# Replacements in an antibody Fv against a bacterial PIN domain protein

The starting design is an antibody Fv, with chains VH and VL, that sits across helices and adjoining loops of a bacterial PIN domain protein. All structures and binding effects here are computed, and none is measured.

Target sequence: MTKYLLDSSIYISFYDRYYRFNYFPSFWNQLKFILNDSVAIPKVVISETFQSEWFLKWLKLNYENEIINHKSYSPEWGLILNHITNSDLYKDAALTSPKGWATETIADPWLIAIAIKENFTIVTDERKNPNIIPSKPHASAKIPDICDDFKIRCISMNEFFEEIALSI

Starting design: VH: QVQLVQSGAEVKKPGASVKVSCKASGYTSMINISHWVRQAPGQGLEWMGYILTFINKPKYNEKFKGKATMTSDTSASTAYMELSSLRSDDTAVYYCARHDDPKKGIEYWGQGTTVTVSS VL: DIVMTQSPSTLSASVGDRVTITCKASQSIDEYLAWYQQKPGKAPKLLISDADYLQSGVPSRFSGSGSGTEFTLTISSLQPDDFATYFCQQLDDAPFTFGQGTKLEIK

Folding the sequences together gives this model.
């Protein structure tokens, strides 16, 4: 059974597109079943989406599985940091800036860490860095680039909807 | 609330070494980057390096390679910096600094450790 | 190394004045710039991260702007507590260099 990890921007997109629950009850009812059946939710993702109080309340009421403690995956998280540190494709800002991946409250590396250990598929609309070469190192790591490095399956939101047969 | 408490002031002779400690307390999440910054008397701030504390992996400003050695002890929540072969121009206040929240940058600073090198 | 050049080195102003401190990078650092305030005998205090993100508990009279190579810190109406030395720092690539500092003095 394929299990998924959705990045925070995917949850924000659900809210932005469909947040008026009274107008789109079919979407939110279907999402409830899909999240409980196929989606793992790490605590760090919840912390990153706190700006949508409506969505957090909806999730608390409707998601019945245990929220993953992402810190249980600290060894895998360390492997990802070490990988980026050793790469000449990234500037230090990819780790050490306020949005850098060495900052424990940034969800992106935790998603990949969990996916490494559990063999989950990551869902993100994040795009790869263009022209990844050592002479032009990038200031940010991107989920799909690092997923490629670790052989982690990474799909878009639209691909996710197609795989789970979501009908609005 | 996160606090960084550094070891006390040191007076050293040229040629000696000193090890400065920086203990994090009140922390509810893993601090992963510890920076070291020096400030000579009447001067500006100078970045010395950082250590990725979880994996005990330092990155040095090239100016301080061979002078500074950074380590961490995750079980004690303490970062260390050792300065070797001290000279009078190593006299400065040495700060440790860390951050906890991606939106806050280098938010937490220790109180500073004054190292004085004199004959 | 990325050189950070602050101007002015010293600035004299009165309570209520609007002041602007600039920081120039020798190459693009995108938005990876922080501003700090330091008072004598104290550690630096972070004011602004990511060039324009005001830290919690910092008064709204402080603001930052810029990207790439030019950045500004603005204090819209000086208060007595604002007389201090201000530093910028780039966090794009090591060594994470500071500007030389701007001492803001009471006129």

Numbering runs sequentially along each chain, without an antibody scheme.

VH covers one target helix. VH M30, N32 and F54 gather around target W77, VH I55 rests on target G78 and N82, and VH K57 hydrogen-bonds to target N82 and N86.

Both chains meet at target D92, which forms a hydrogen bond with VH Y50, a salt bridge with VH K59 and further contacts with CDR-L3. Beyond it, VH P102 lies against target T103, T105 and I106.

Each round modifies the baseline, the best design so far, and is compared with it.

## Round 1: VH L52S

The binder is modified through VH L52S, and its predicted affinity falls sharply.

In CDR-H2, the leucine only grazes target T85, L95 and A102. The serine variant cannot be placed reliably on the target, so there are no new contacts to compare. Such light contacts hardly explain so large a loss, but the leucine may fill space or support its loop in a way that a small polar residue cannot. The baseline keeps leucine.

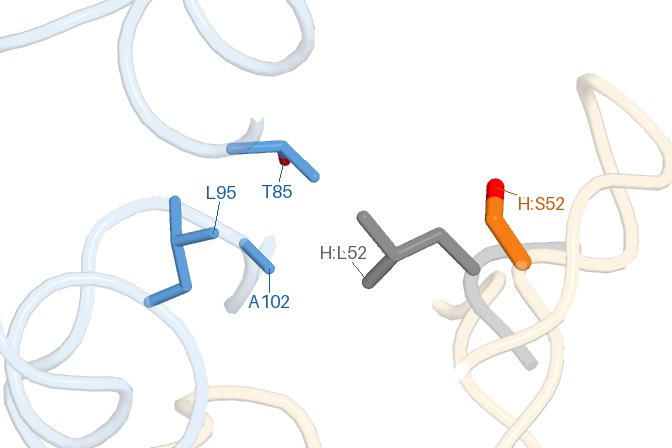
VH L52S, with the variant laid onto the earlier design's pose, shows the old side chain in gray, the new in orange, and target T85, L95 and A102 in blue. Here and below, any dashes link polar atoms that lie close in one sampled model; the discussion ignores those that don't recur across predictions.

## Round 2: VH M30Y/K59M

For the VH M30Y/K59M variant, we'd expect binding to be much weaker than the baseline's.

VH M30, in CDR-H1, lies against target W77 and bonds through its backbone to target E104. VH K59, in CDR-H2, pairs with target D92. Again, no dependable pose emerges. Methionine cannot keep the salt bridge, and a rigid tyrosine may fit poorly beside the tryptophan, but either could be responsible. Both replacements are dropped.

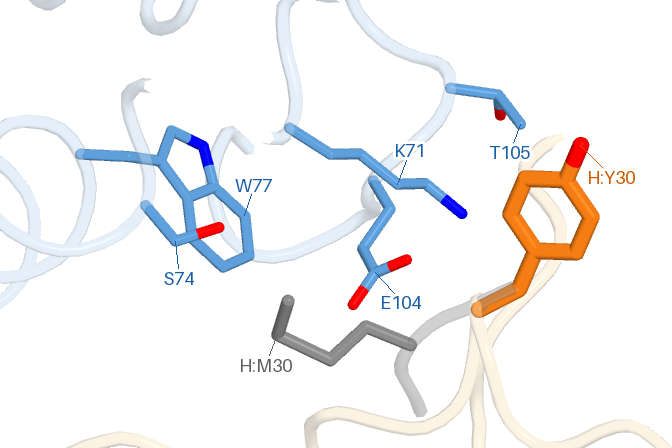
VH M30Y is shown with target K71, S74, W77, E104 and T105.

## Round 3: VL D92L

It would seem that VL D92L leaves predicted affinity higher.

This CDR-L3 aspartate forms a salt bridge with target K91 and a backbone-to-backbone hydrogen bond with target A93. Leucine gives up the salt bridge but still lies along the lysine, and its backbone now bonds to both target D92 and A93. Nearby, VH Y50 gains packing against target D92, while VH K59 loses it.

Much of a lysine side chain is hydrocarbon. Covering that stem and pairing the backbones more fully plausibly outweighs the lost charge pair. VL D92L enters the baseline.

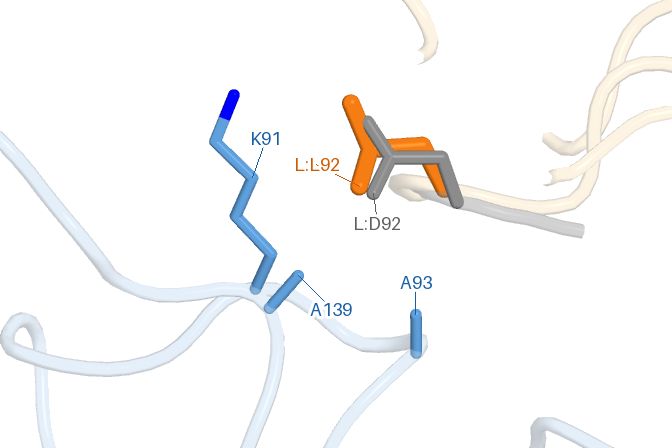
VL D92L is shown with target K91, A93 and A139.

## Round 4: VL D93Y

With VL D93Y, the binder's computed affinity falls.

The aspartate sits near the like charge of target D92, yet also hydrogen-bonds to that residue's backbone. Tyrosine removes the repulsion, stays against target K91 and reaches target P137. However, the hydrogen bond disappears, as does the packing of VH Y50 on target D92. These interactions appear to be worth more than the added surface, and the aspartate stays.

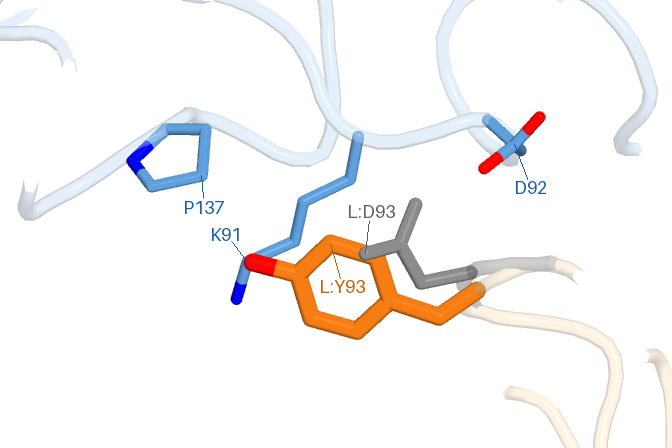
VL D93Y appears beside target K91, D92 and P137.

## Round 5: VH M30L/K57T

We'd expect the VH M30L/K57T variant to bind more weakly than the baseline.

Leucine at VH 30 loses the contact with target W77 and the backbone bond to target E104. In CDR-H2, VH K57 stretches over target T85 to bond with target N82 and N86, whereas the shorter threonine only brushes the helix. Lost reach is a reasonable explanation, though the two replacements cannot be judged separately. Neither is kept.

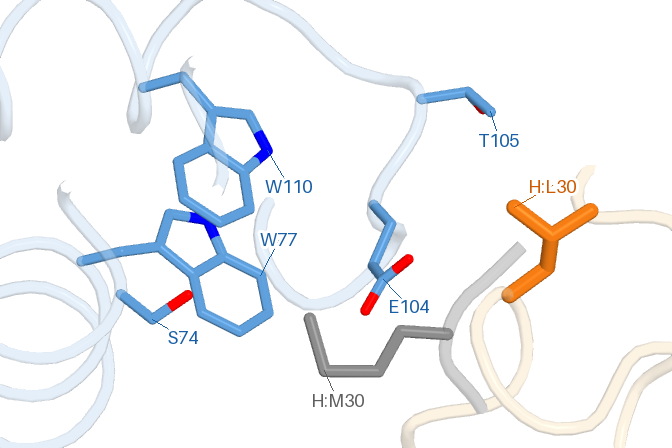
VH M30L is shown with target S74, W77, E104, T105 and W110.

## Round 6: VL A94S

VL A94S seems to leave predicted affinity about where it was.

This CDR-L3 alanine bonds to target D92 through its backbone. Serine keeps that bond and adds another through its hydroxyl, while VH N32 slips off target W77. The new bond may do little more than repay the cost of taking the hydroxyl out of water. The baseline keeps alanine.

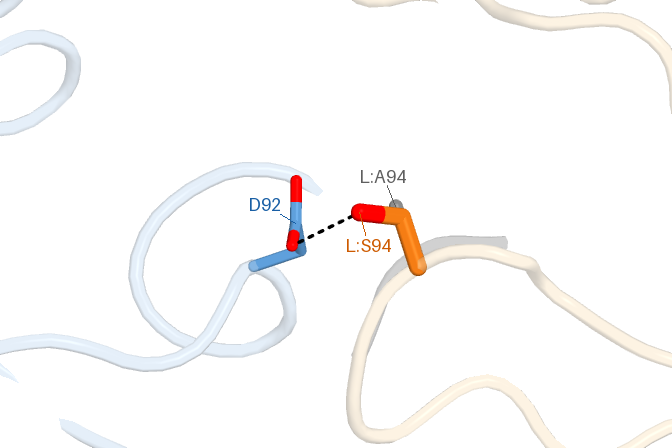
VL A94S appears beside target D92.

## Round 7: VH S29P

The binder is modified through VH S29P, and its modelled affinity holds steady.

The CDR-H1 serine only skims target E104 and T105, and proline makes no lasting contact. Neighbouring VH M30 loses its backbone bond to target E104, which suggests that this bond contributes little. Proline is not carried forward.

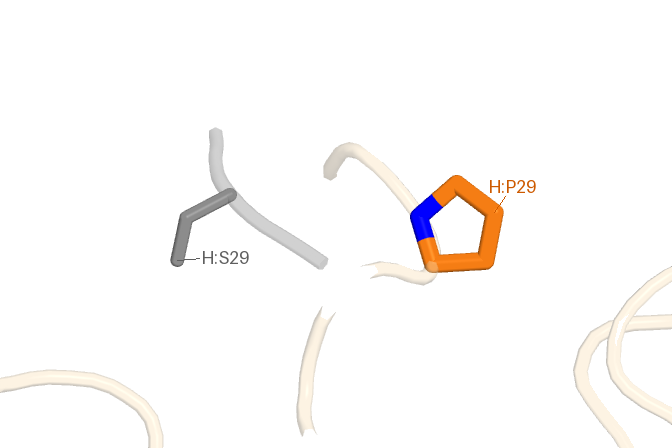
VH S29P is shown with the old binder laid onto the new pose and no target residue near enough to draw.

## Round 8: VL L92M

For VL L92M, we'd expect weaker binding than the baseline's.

Methionine preserves the contact with target K91 and the backbone bonds to target D92 and A93. It also reaches target A139, but VL Y32 loses its own contact there. Perhaps the longer, more flexible chain intrudes on that tyrosine, whereas branched leucine covers the lysine without doing so. Leucine stays, predicted to do better here than either aspartate or methionine.

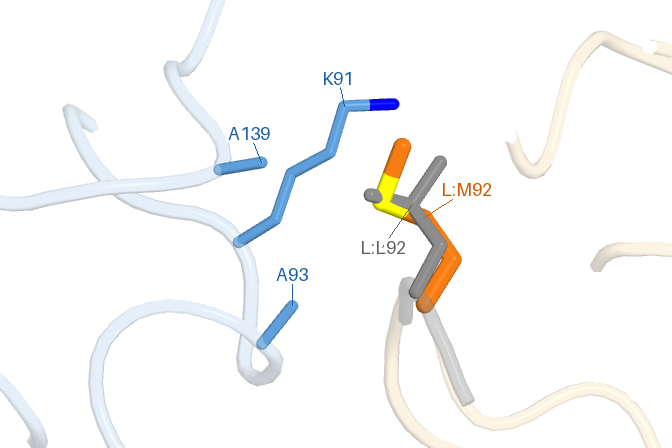
VL L92M is shown with target K91, A93 and A139.

## Round 9: VL D50W

It would seem that VL D50W leaves computed affinity essentially unchanged.

In the baseline, this CDR-L2 aspartate scarcely reaches target P98. Tryptophan lies against target S97 and P98, while VH M30 loses its backbone bond to target E104. Aromatic rings often sit well on proline, but here the extra contact brings no evident net benefit. The baseline is unchanged.

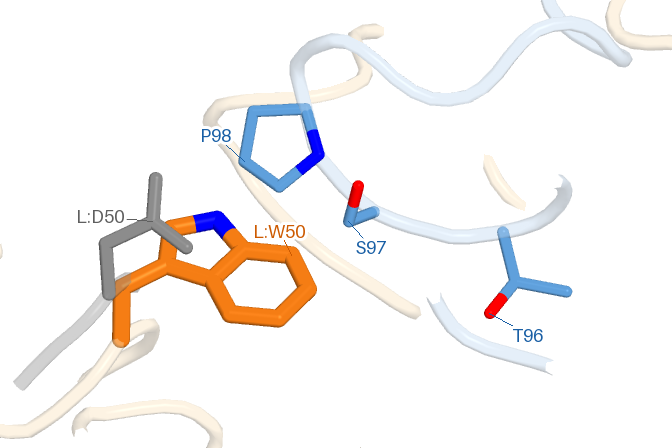
VL D50W appears beside target T96, S97 and P98.

## Round 10: VH H99W

With VH H99W, predicted affinity holds steady.

The CDR-H3 histidine rests on target T103, whereas tryptophan only grazes target T96 and P98. VH P102 picks up target T103, which might compensate, although that contact also appears in variants predicted to bind more weakly. The larger ring finds no firm seat, and histidine is retained.

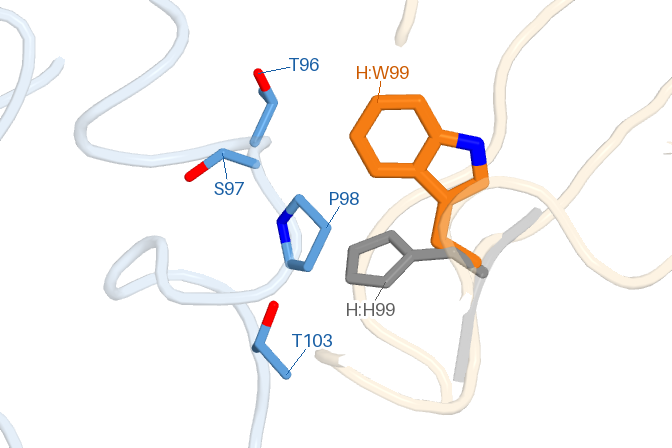
VH H99W is shown with target T96, S97, P98 and T103.

## Round 11: VH F54N/P102K

For VH F54N/P102K, we'd expect binding on par with the baseline's.

VH F54, in CDR-H2, covers target S74, W77 and G78. Asparagine keeps only the tryptophan contact but adds a hydrogen bond to target E104. In CDR-H3, lysine gives up proline's contact with target I106 and just brushes target P98. Elsewhere, VH M30, N32 and I55 each lose an interaction, while VL A94 settles against target D92. Gains and losses may cancel, and the pair is not adopted.

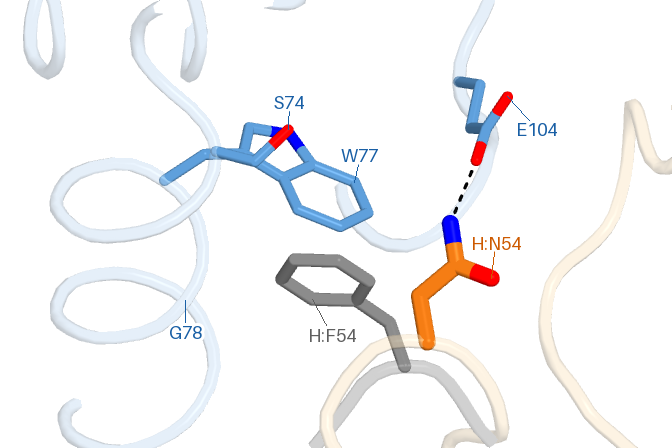
VH F54N is shown with target S74, W77, G78 and E104.

## Round 12: VH F54Y/G105R

VH F54Y/G105R appears to leave predicted affinity higher.

Tyrosine keeps a ring against target W77 but lets go of target S74 and G78. In CDR-H3, the glycine lightly touches target P98, and the arginine replacing it lies near target K99, a like charge. VH P102 gains packing on target P98.

These contacts do not readily explain the gain. Replacing glycine might stiffen the loop and seat the proline better, but neither replacement is tested alone. Both enter the baseline.

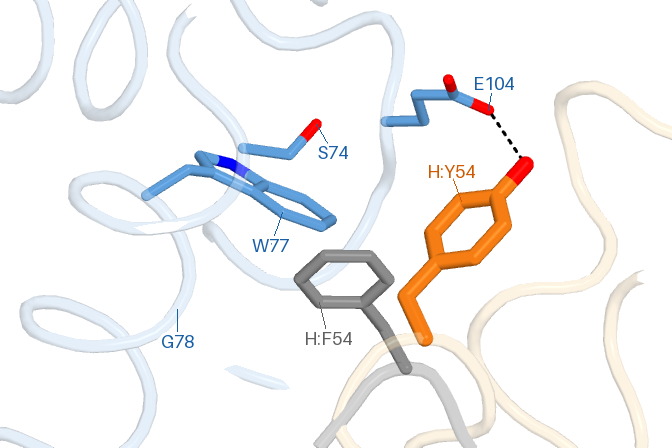
VH F54Y is shown with target S74, W77, G78 and E104.

## Round 13: VL A94S

The new baseline is modified through VL A94S, and its computed affinity holds steady.

As in round 6, serine adds a side-chain hydrogen bond to target D92 alongside the backbone bond. This time nothing is lost elsewhere, which strengthens the inference that the extra bond is worth little. Alanine stays.

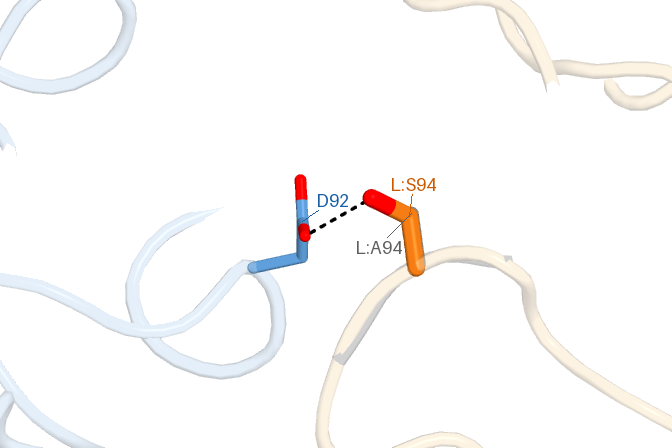
VL A94S is drawn next to target D92.

## Round 14: VH N32Q/K57E

We'd expect VH N32Q/K57E to bind more weakly than the baseline.

VH N32, in CDR-H1, now hydrogen-bonds to the backbone of target A102, and the longer glutamine finds no stable partner. Glutamate at VH 57 loses lysine's bonds to target N82 and N86 and its packing on target T85.

Both variants lacking this lysine fare worse, which is consistent with a need for a long hydrogen-bond donor, although each carries a second replacement. The pair is dropped.

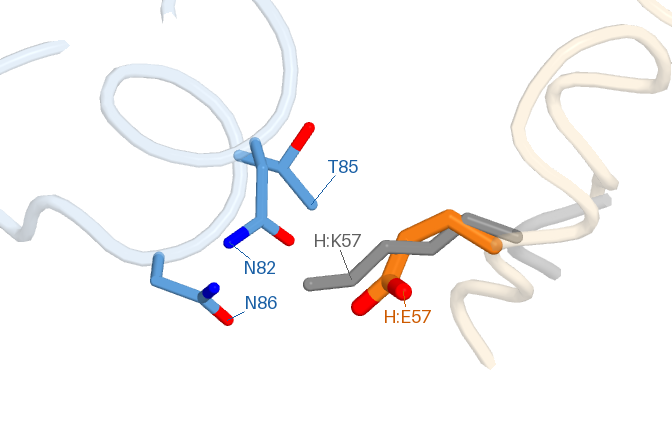
VH K57E is shown with target N82, T85 and N86.

## Round 15: VH K103I/K104Q

It would seem that VH K103I/K104Q leaves modelled affinity lower.

In CDR-H3, VH K103 hydrogen-bonds to the backbone of target S47, which isoleucine's side chain cannot do. Neither lysine nor glutamine at VH 104 holds a target contact. The lost bond is the visible change, but removing two positive charges could also alter the loop or its attraction to acidic target residues. Both lysines stay.

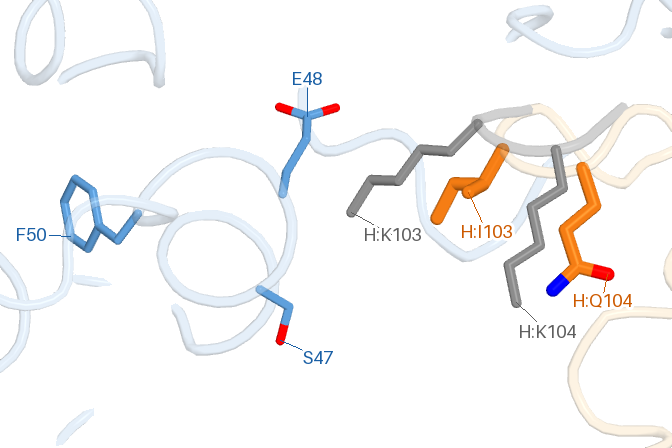
VH K103I/K104Q is shown with target S47, E48 and F50.

## The design with VL D92L and VH F54Y/G105R

The best design overall comes from round 12 and carries VL D92L and VH F54Y/G105R. It is predicted to bind far better than the starting design, and its interface is modelled with confidence.

Final design: VH: QVQLVQSGAEVKKPGASVKVSCKASGYTSMINISHWVRQAPGQGLEWMGYILTYINKPKYNEKFKGKATMTSDTSASTAYMELSSLRSDDTAVYYCARHDDPKKRIEYWGQGTTVTVSS VL: DIVMTQSPSTLSASVGDRVTITCKASQSIDEYLAWYQQKPGKAPKLLISDADYLQSGVPSRFSGSGSGTEFTLTISSLQPDDFATYFCQQLLDAPFTFGQGTKLEIK

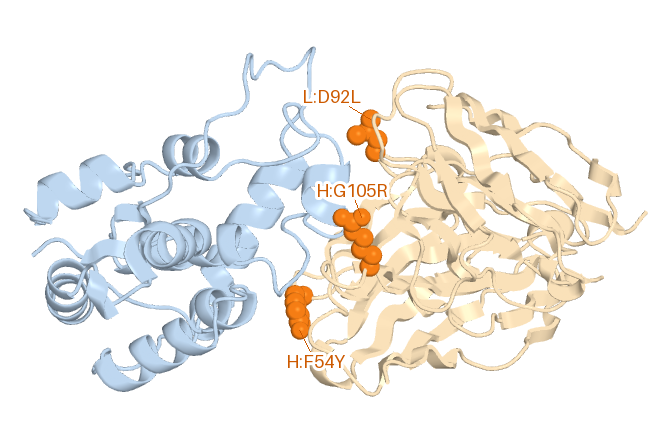
The whole final complex shows the target in pale blue, the binder in pale orange and the side chains that differ from the start as orange spheres.

## What this target wants from a binder

Around target K91, D92 and A93, the predictions favor close pairing with the CDR-L3 backbone, with leucine at VL 92 and a hydrogen-bonding aspartate at VL 93. Alanine suffices at VL 94. VH Y50, VH K59 and VL F96 surround target D92, though none is varied alone.

Along the helix from target W77 to N86, they favor hydrophobic bulk at VH 52 and, on the evidence of paired replacements, lysine at VH 57. Tyrosine at VH 54 is favored together with arginine at VH 105. Paired replacements also support keeping VH N32 and K103, which bond to the target's backbone.

The predictions weigh most heavily against VH L52S and VH M30Y/K59M, and also against methionine at VL 92 and tyrosine at VL 93. Tryptophan at VL 50 or VH 99 offers no expected gain, so preserving the existing fit is favored over simply adding bulk.